# Fitting an antibody Fv to glycine cleavage system H protein

This site on bacterial glycine cleavage system H protein mixes acidic and basic side chains with small hydrophobic ones. A binder has to cover the nonpolar surface while compensating the charges it strips of water.

Target: MSDKKYSREHEWVETGADGIATIGITVHAQDALGDVVFVDLPEVGRVLAAGEVAGVVESVKAAADVYAPLSGEVTEVNEGLRNDPSLANSDPLGAGWFFRVRPSAPDEFGTLLDEPGYAEFVKSAS

Starting Fv: VH: EVQLQQSGPELVRPGASMKISCKASGYTFTNHDMNWVKQSHGKNLEWIGLINPGSGFTSYNQKFKGKATLTVDKSSSTAYMELLSLTSEDSAVYYCARRSSGTPPGSVLKYWGQGTTLTVSS VL: QAVVTQESALTTSPGETVTLTCRSSTGAITTRDRANWVQEKPDHLFTGLIGGTSNRVPGVPARFSGSLIGDKAALTITGAQTEDEAIYFCALKTRKTRVFGGGTKLTVL

This is the structural model for those sequences.
């Protein structure tokens, strides 16, 4: 699916027909982390600002923050991922999604990378 | 190369306010948080807070709420920290610092400014 | 709030292996604490070395490694060099804050 956008903190974003954005971690992020064993997801109803830490993902060898790529209210969290964190490894772009937000600042979508832009960012990141 | 250039040393009176600048170069300013750290007595480090230059989001160490205010000027790629109601206990060296990117090692402050010495004298 | 404790000073010699440690007052340090290490050289020259417990920042010499040893985070310098004489701070990270240790002054004689 070419509709995903990407943050520089290695989150992907995909907006559904209802305007709700689904957020997860990229293939690059889960590969760098290794086997995911725990996720800390935001509470439904929490209002996030873009760049705010929304949660934490922990693997057998590392932990990393999961940032909000867009400002908005959390409408849903992936309880399936909470119960089976390995979904972040096996299906990071699908069933391994983390949380959903109702975006509050439409101009923020322009700050996100498309797939070629994200690939270039990963190659050149310092 | 990533560089963080801070404003020069300051000598101020108790009760005054002052603002420290941190000009970033070598990367896209709005892509990374800017953190601020206090170093007291030439050793002790305390994290003050951070600002996301893109969204304006700020997060503060509870100890520094009401003491420090973080802002940015995107057009000049400059972060600012204003310190209010200064006392002798605010005498310290203050740094801006940027995290390494990515997951991992995105937890470490990789790049630091040269420090700004603040002396509060009576 | 956690208190993070480090050795105040350690002395080593060129070529030796030295390990600096970092302990939390709240319990064992785990990967979730995202232990990280920064180096301060004279005249306020700071740089980050290790993040996420064990991940070396690009450009940091391979002699620096991070790990968990028992309940503590550790920075190991394998084959210390005279330019490694510095103060080393560990820090722990939560969702919302960072807490620095008191720093270890490493002398290389």
């Amino acid at each position: 699916m070419s509709d995903k956008k990407y943050s520089r903190e290695h989150e992907w974003v995909e907006t559904g027909a209802d305007g709700i954005a689904t957020i997860g971690i990229t293939v690059h992020a889960q590969d760098a982390l290794g086997d995911v064993v725990f996720v800390d997801l935001p509470e439904v109803g929490r209002v996030l600002a873009a760049g705010e830490v929304a949660g934490v993902v922990e693997s057998v060898k590392a932990a990393a923050d999961v940032y909000a790529p867009l400002s908005g209210e959390v409408t849903e969290v992936n309880e399936g991922l909470r119960n089976d964190p390995s979904l972040a490894n096996s299906d990071p772009l699908g069933a391994g999604w983390f949380f959903r937000v109702r975006p509050s600042a439409p101009d923020e979508f322009g700050t996100l990378l498309d797939e070629p832009g994200y690939a270039e960012f990963v190659k050149s990141a310092s | 190369e990533v560089q963080l250039q801070q404003s020069g040393p300051e000598l101020v009176r108790p009760g005054a306010s002052m603002k420290i600048s941190c000009k970033a170069s070598g990367y896209t300013f709005t892509n990374h948080d800017m953190n601020w750290v206090k170093q007291s007595h030439g050793k002790n480090l305390e994290w003050i807070g951070l600002i996301n230059p893109g969204s304006g989001f700020t997060s503060y160490n509870q100890k520094f709420k009401g003491k420090a205010t973080l802002t940015v000027d995107k057009s000049s790629s400059t972060a600012y920290m204003e310190l209010l109601s200064l006392t002798s206990e605010d005498s310290a060296v203050y740094y801006c610092a940027r995290r390494s990117s990515g997951t991992p090692p995105g937890s470490v402050l990789k790049y630091w400014g040269q420090g700004t010495t603040l002396t509060v004298s009576s | 709030q956690a208190v993070v404790t480090q050795e105040s000073a350690l002395t080593t010699s060129p070529g030796e292996t030295v390990t600096l440690t970092c302990r939390s007052s709240t319990g064992a340090i785990t990967t979730r604490d995202r232990a990280n290490w920064v180096q301060e050289k004279p005249d306020h020259l700071f740089t980050g070395l290790i993040g996420g417990t064990s991940n070396r920042v690009p450009g940091v010499p391979a002699r620096f490694s991070g790990s968990l040893i028992g309940d503590k985070a550790a920075l190991t310098i394998t084959g210390a060099q005279t330019e490694d004489e510095a103060i080393y701070f560990c820090a722990l990270k939560t969702r919302k804050t960072r807490v620095f240790g008191g720093g270890t002054k490493l002398t290389v004689l």

All structures and outcomes here were computed, with designs judged at the interface, and none was measured. Numbering is sequential along each chain. Binder residues are marked heavy or light, and all others belong to the target.

## Variant 1

With phenylalanine in place of heavy Arg98, alanine in place of heavy Ser101 and serine in place of heavy Pro104, estimated affinity fell far below the starting design's. The proline's packing against target Ala32 disappeared, as did the salt bridge from light Arg32 to target Glu58.

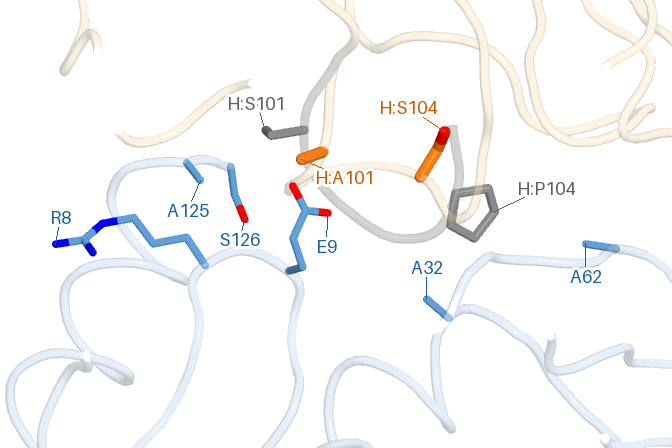
Heavy Ala101 and heavy Ser104 near target Glu9, Ala32 and Ser126, with old side chains gray, new ones orange and the target blue. Only one of the repeated predictions is pictured each time, with dashes for its possible hydrogen bonds; the text counts only contacts that most of the models share.

## Variant 2

When histidine in place of heavy Lys110 and glutamate in place of light Thr31 were introduced, the predicted complex was much weaker. No reliable pose emerged. The threonine had hydrogen-bonded to target Glu58, so a carboxylate there may have been repelled.

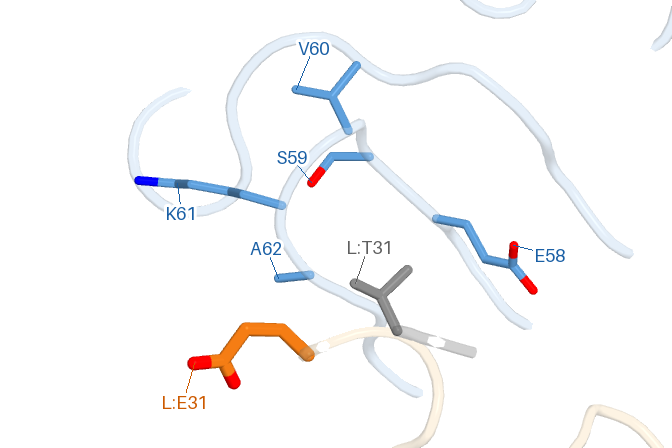
Glutamate in place of light Thr31, with target Glu58, Lys61 and Ala62.

## Variant 3

I'd call serine in place of both heavy Asn31 and heavy Thr103, with lysine in place of light Arg32, a predicted loser for binding. The lysine kept the salt bridge to target Glu58, but light Thr31 lost its hydrogen bond there. Heavy Ser31 touched target Arg8 without the asparagine's hydrogen bond.

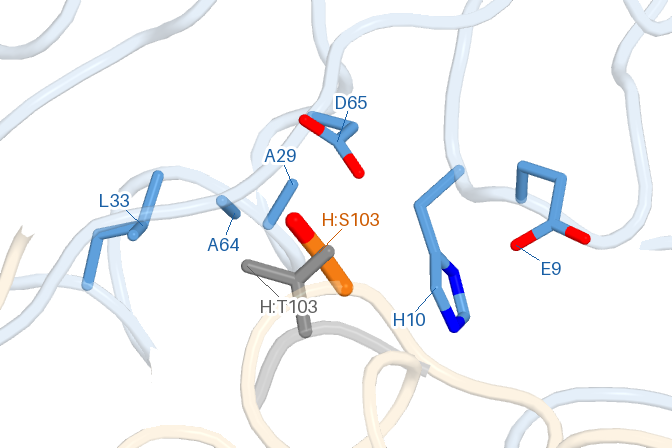
Serine in place of heavy Thr103, with target His10 and Ala29.

## Variant 4

With glutamine in place of heavy Asn31, methionine in place of heavy Arg99 and lysine in place of light Gly52, estimated affinity dropped sharply. The binder could not be placed with confidence. Methionine cannot reproduce the arginine's salt bridge to target Glu9, one plausible cause.

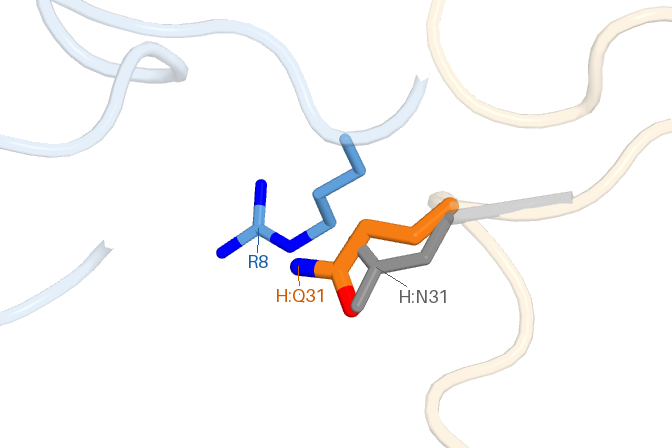
Glutamine in place of heavy Asn31, overlaid on the earlier pose beside target Arg8.

## Variant 5

When isoleucine in place of heavy Thr103, arginine in place of heavy Lys110 and proline in place of light Arg95 were introduced, the modelled complex was tighter. Isoleucine packed against target His10 and Leu33, whereas threonine had only grazed the surface. Proline kept contact with target Val53 and gave up a salt bridge to Asp40, but removed a positive charge near Arg46. Better burial and less repulsion may both have helped. This became the current lead.

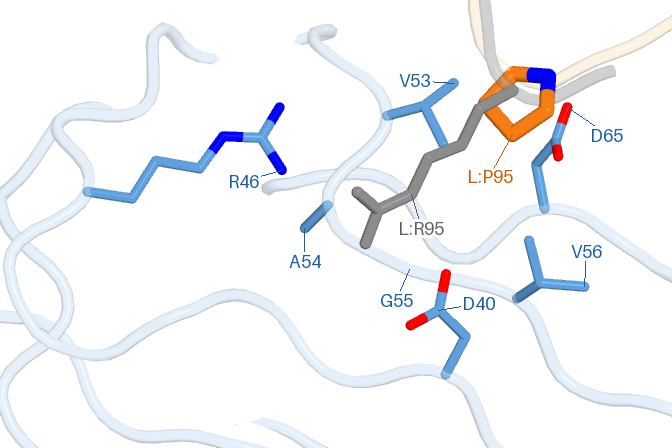
Proline in place of light Arg95, with target Asp40, Arg46 and Val53.

## Variant 6

I'd call glutamine in place of heavy Arg99, valine in place of heavy Ile103 and glycine in place of heavy Pro104 a predicted loser by a wide margin. Valine still found hydrophobic contacts, but glutamine lost the salt bridge to target Glu9 and the hydrogen bond to Tyr67, probably the larger cost.

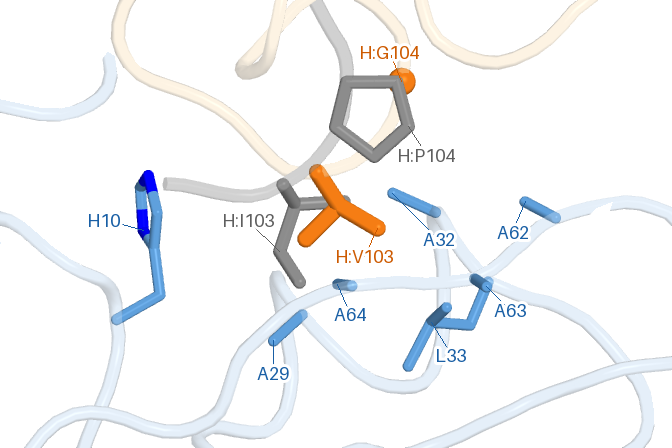
Heavy Val103 and heavy Gly104, with target Ala29, Ala32 and Leu33.

## Variant 7

With isoleucine in place of light Thr31 and leucine in place of light Arg34, estimated affinity stayed close to the current lead's. Isoleucine added contact with target Ala63, while leucine gave up the salt bridge to Asp65. The effects may have cancelled, and the lead stood.

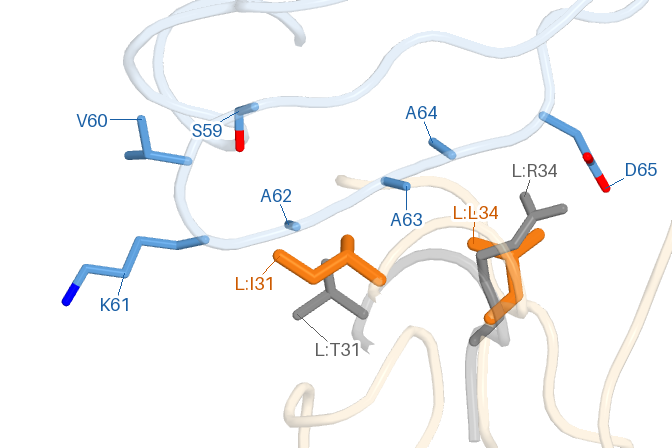
Light Ile31 and light Leu34, with target Lys61, Ala63 and Asp65.

## Variant 8

When leucine was introduced in place of both heavy Asn52 and heavy Ser101, the predicted complex was much weaker. Both original residues had made only glancing contacts, yet the binder shifted, losing hydrogen bonds to target Arg8 and the Ala50 backbone. The leucines may not have fitted the old pose together.

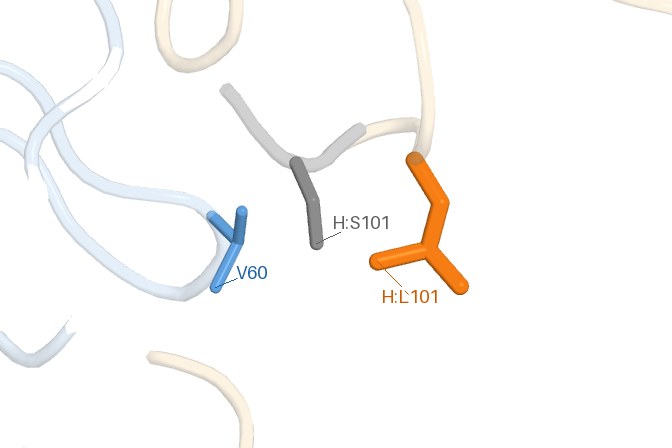
Leucine in place of heavy Ser101 near target Val60, with the old binder overlaid on the new pose.

## Variant 9

I'd call valine in place of heavy Ser55, lysine in place of light Arg34 and isoleucine in place of light Pro95 a loser for predicted binding. Lysine preserved the salt bridge to target Asp65. However, valine lacked the hydroxyl that had bonded to the target Ala50 backbone, and isoleucine only brushed Val53.

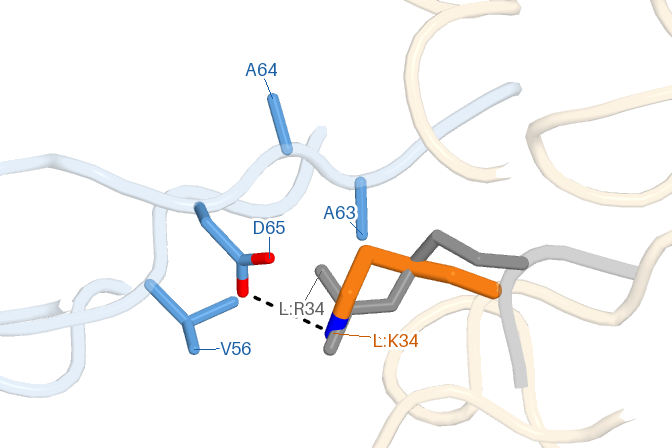
Lysine in place of light Arg34, with target Ala63, Ala64 and Asp65.

## Variant 10

With aspartate in place of heavy Ser101, glutamate in place of heavy Ile103 and glycine in place of light Arg32, estimated affinity was far below the current lead's. No dependable pose was found. Plausibly, two new acids near target Glu9 and Leu33 were unwelcome, and glycine could not pair with Glu58.

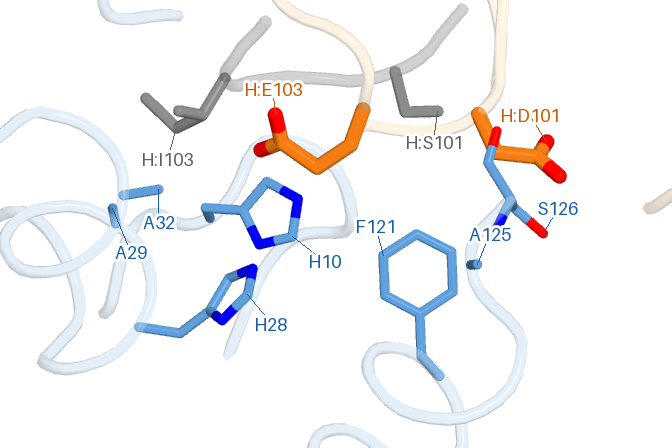
Heavy Glu103 and heavy Asp101, overlaid on the earlier pose near target His10, Ala29 and Ser126.

## Variant 11

When leucine in place of heavy Pro104 and isoleucine in place of light Thr31 were introduced, the modelled complex was tighter. Where proline had made little contact, leucine rested on target Ala32 and Leu33. Isoleucine again reached target Ala63, and hydrogen bonds formed elsewhere to His10 and Ser126. Neither change was tested alone, and both entered the current lead.

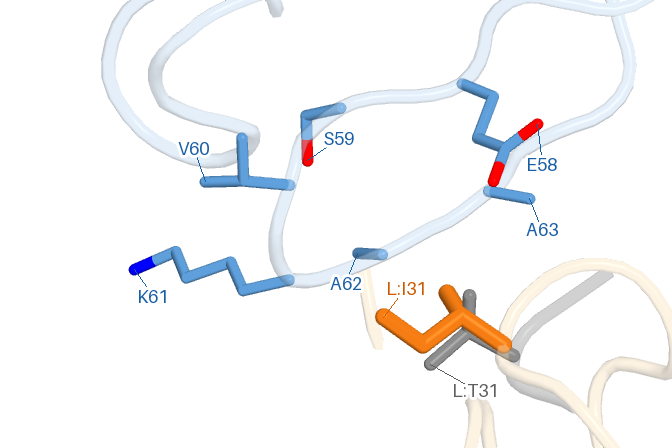
Isoleucine in place of light Thr31, with target Lys61, Ala62 and Ala63.

## Variant 12

I'd call valine in place of heavy Ser55, alanine in place of heavy Ser101 and isoleucine in place of light Pro95 neutral for predicted binding. Hydrogen bonds to target Ala50, His10 and Ser126 were lost, perhaps offset by new packing on Thr111, Ala125 and Val56. The lead was unchanged.

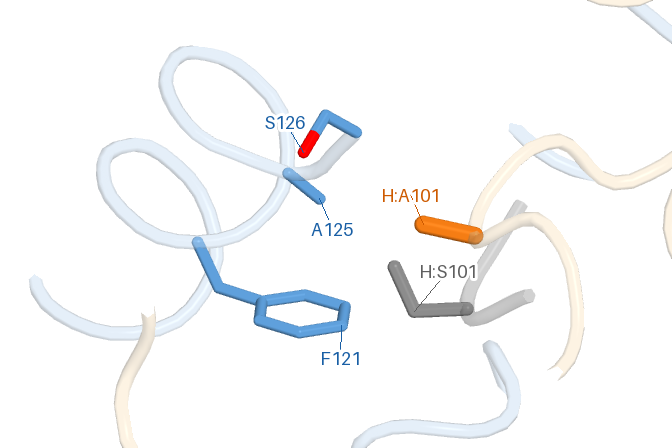
Alanine in place of heavy Ser101, with target Phe121, Ala125 and Ser126.

## Variant 13

With methionine in place of heavy Asn52, asparagine in place of light Ile31 and arginine in place of light Pro95, estimated affinity was lower than the current lead's. Light Asn31 lost the packing on target Lys61 and Ala63. Arginine regained its salt bridge to target Asp40 but again approached the like-charged Arg46.

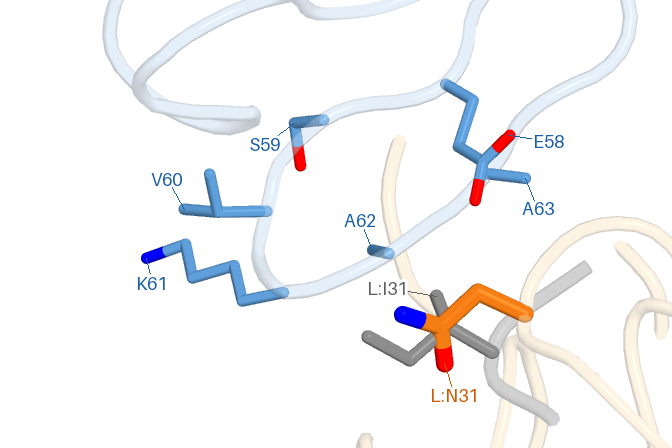
Asparagine in place of light Ile31, with target Lys61, Ala62 and Ala63.

## Variant 14

When phenylalanine in place of heavy Asn52, glutamine in place of heavy Ile103 and leucine in place of heavy Pro105 were introduced, the predicted complex was tighter. The ring lay against target Ala50 and Gly51, which asparagine had only skimmed. Glutamine kept the isoleucine's contacts, reached target Leu33 and hydrogen-bonded to the Glu9 backbone. Leucine made no steady contact. These gains apparently outweighed lost hydrogen bonds to target Arg8 and Ser126, and all three changes were carried forward.

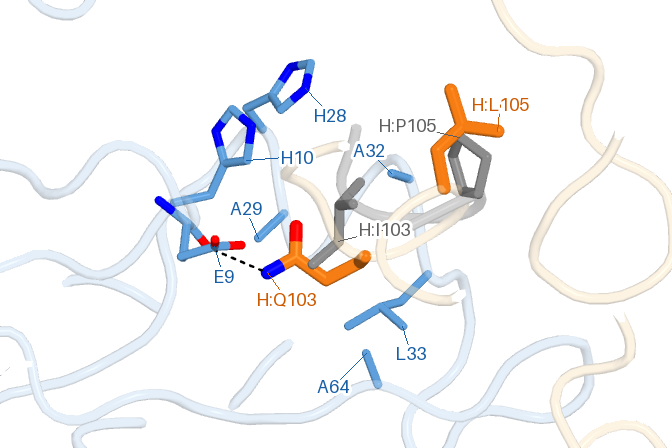
Heavy Gln103 and heavy Leu105, with target Glu9, His10 and Leu33.

## Variant 15

I'd call serine in place of heavy Asn31, tyrosine in place of light Pro58 and leucine in place of light Pro95 a predicted loser. The shorter serine scarcely reached target Arg8, and leucine lost the proline's faint contacts. Tyrosine, like its predecessor, only grazed target Ala125.

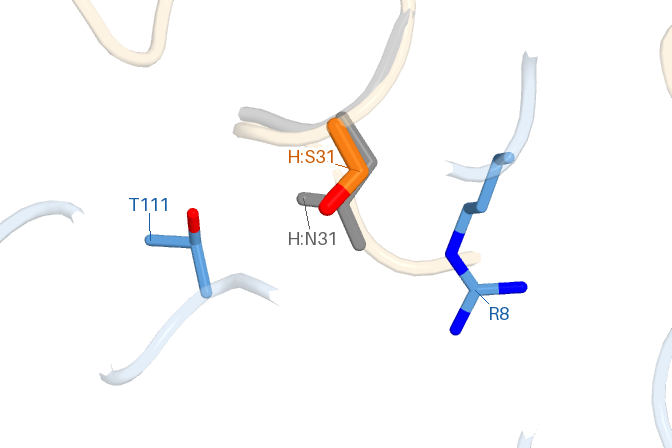
Serine in place of heavy Asn31, with target Arg8 and Thr111.

## Variant 16

With threonine in place of heavy Phe57, lysine in place of heavy Arg99 and histidine in place of heavy Gln103, estimated affinity was far below the current lead's. Lysine kept the salt bridge to target Glu9 but lost Tyr67, suggesting that charge alone was insufficient. Histidine packed like glutamine without its hydrogen bond, and threonine lost contact with target Glu52.

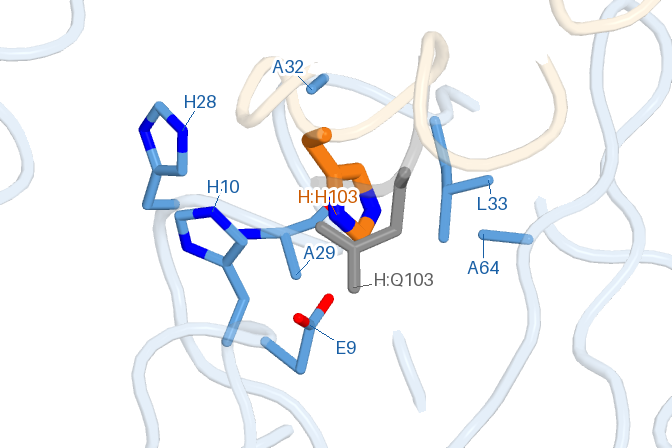
Histidine in place of heavy Gln103, with target Glu9, His10 and Leu33.

## The resulting design

Variant 14 was the best overall, with predicted binding far stronger than the start's. It had gained heavy Phe52, Gln103, Leu104, Leu105 and Arg110, plus light Ile31 and Pro95.

Final Fv: VH: EVQLQQSGPELVRPGASMKISCKASGYTFTNHDMNWVKQSHGKNLEWIGLIFPGSGFTSYNQKFKGKATLTVDKSSSTAYMELLSLTSEDSAVYYCARRSSGQLLGSVLRYWGQGTTLTVSS VL: QAVVTQESALTTSPGETVTLTCRSSTGAITIRDRANWVQEKPDHLFTGLIGGTSNRVPGVPARFSGSLIGDKAALTITGAQTEDEAIYFCALKTPKTRVFGGGTKLTVL

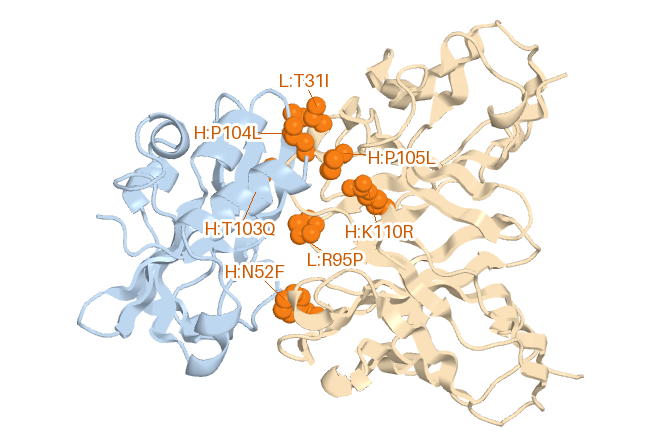
The final complex, with the target pale blue, the binder pale orange and changed side chains as orange spheres.

## What this target wants

Because changes came in groups, preferences at single positions are inferences. The predictions favored positive side chains facing the target's acids, especially heavy Arg99 at target Glu9 and Tyr67, and light Arg32 at target Glu58. Light Arg34 and light Lys93 both paired with target Asp65, although one variant lost the former without net cost.

Around these anchors, the predictions favored hydrophobic cover for the target's alanines: heavy Phe52 on Ala50, heavy Phe57 on Ala49, heavy Leu104 on Ala32 and light Ile31 on Ala62. Heavy position 103 suited glutamine, which could both pack and hydrogen-bond.

They argued against replacing heavy Arg99, even with lysine, against restoring positive charge beside target Arg46, and against acids at light position 31 or heavy positions 101 and 103.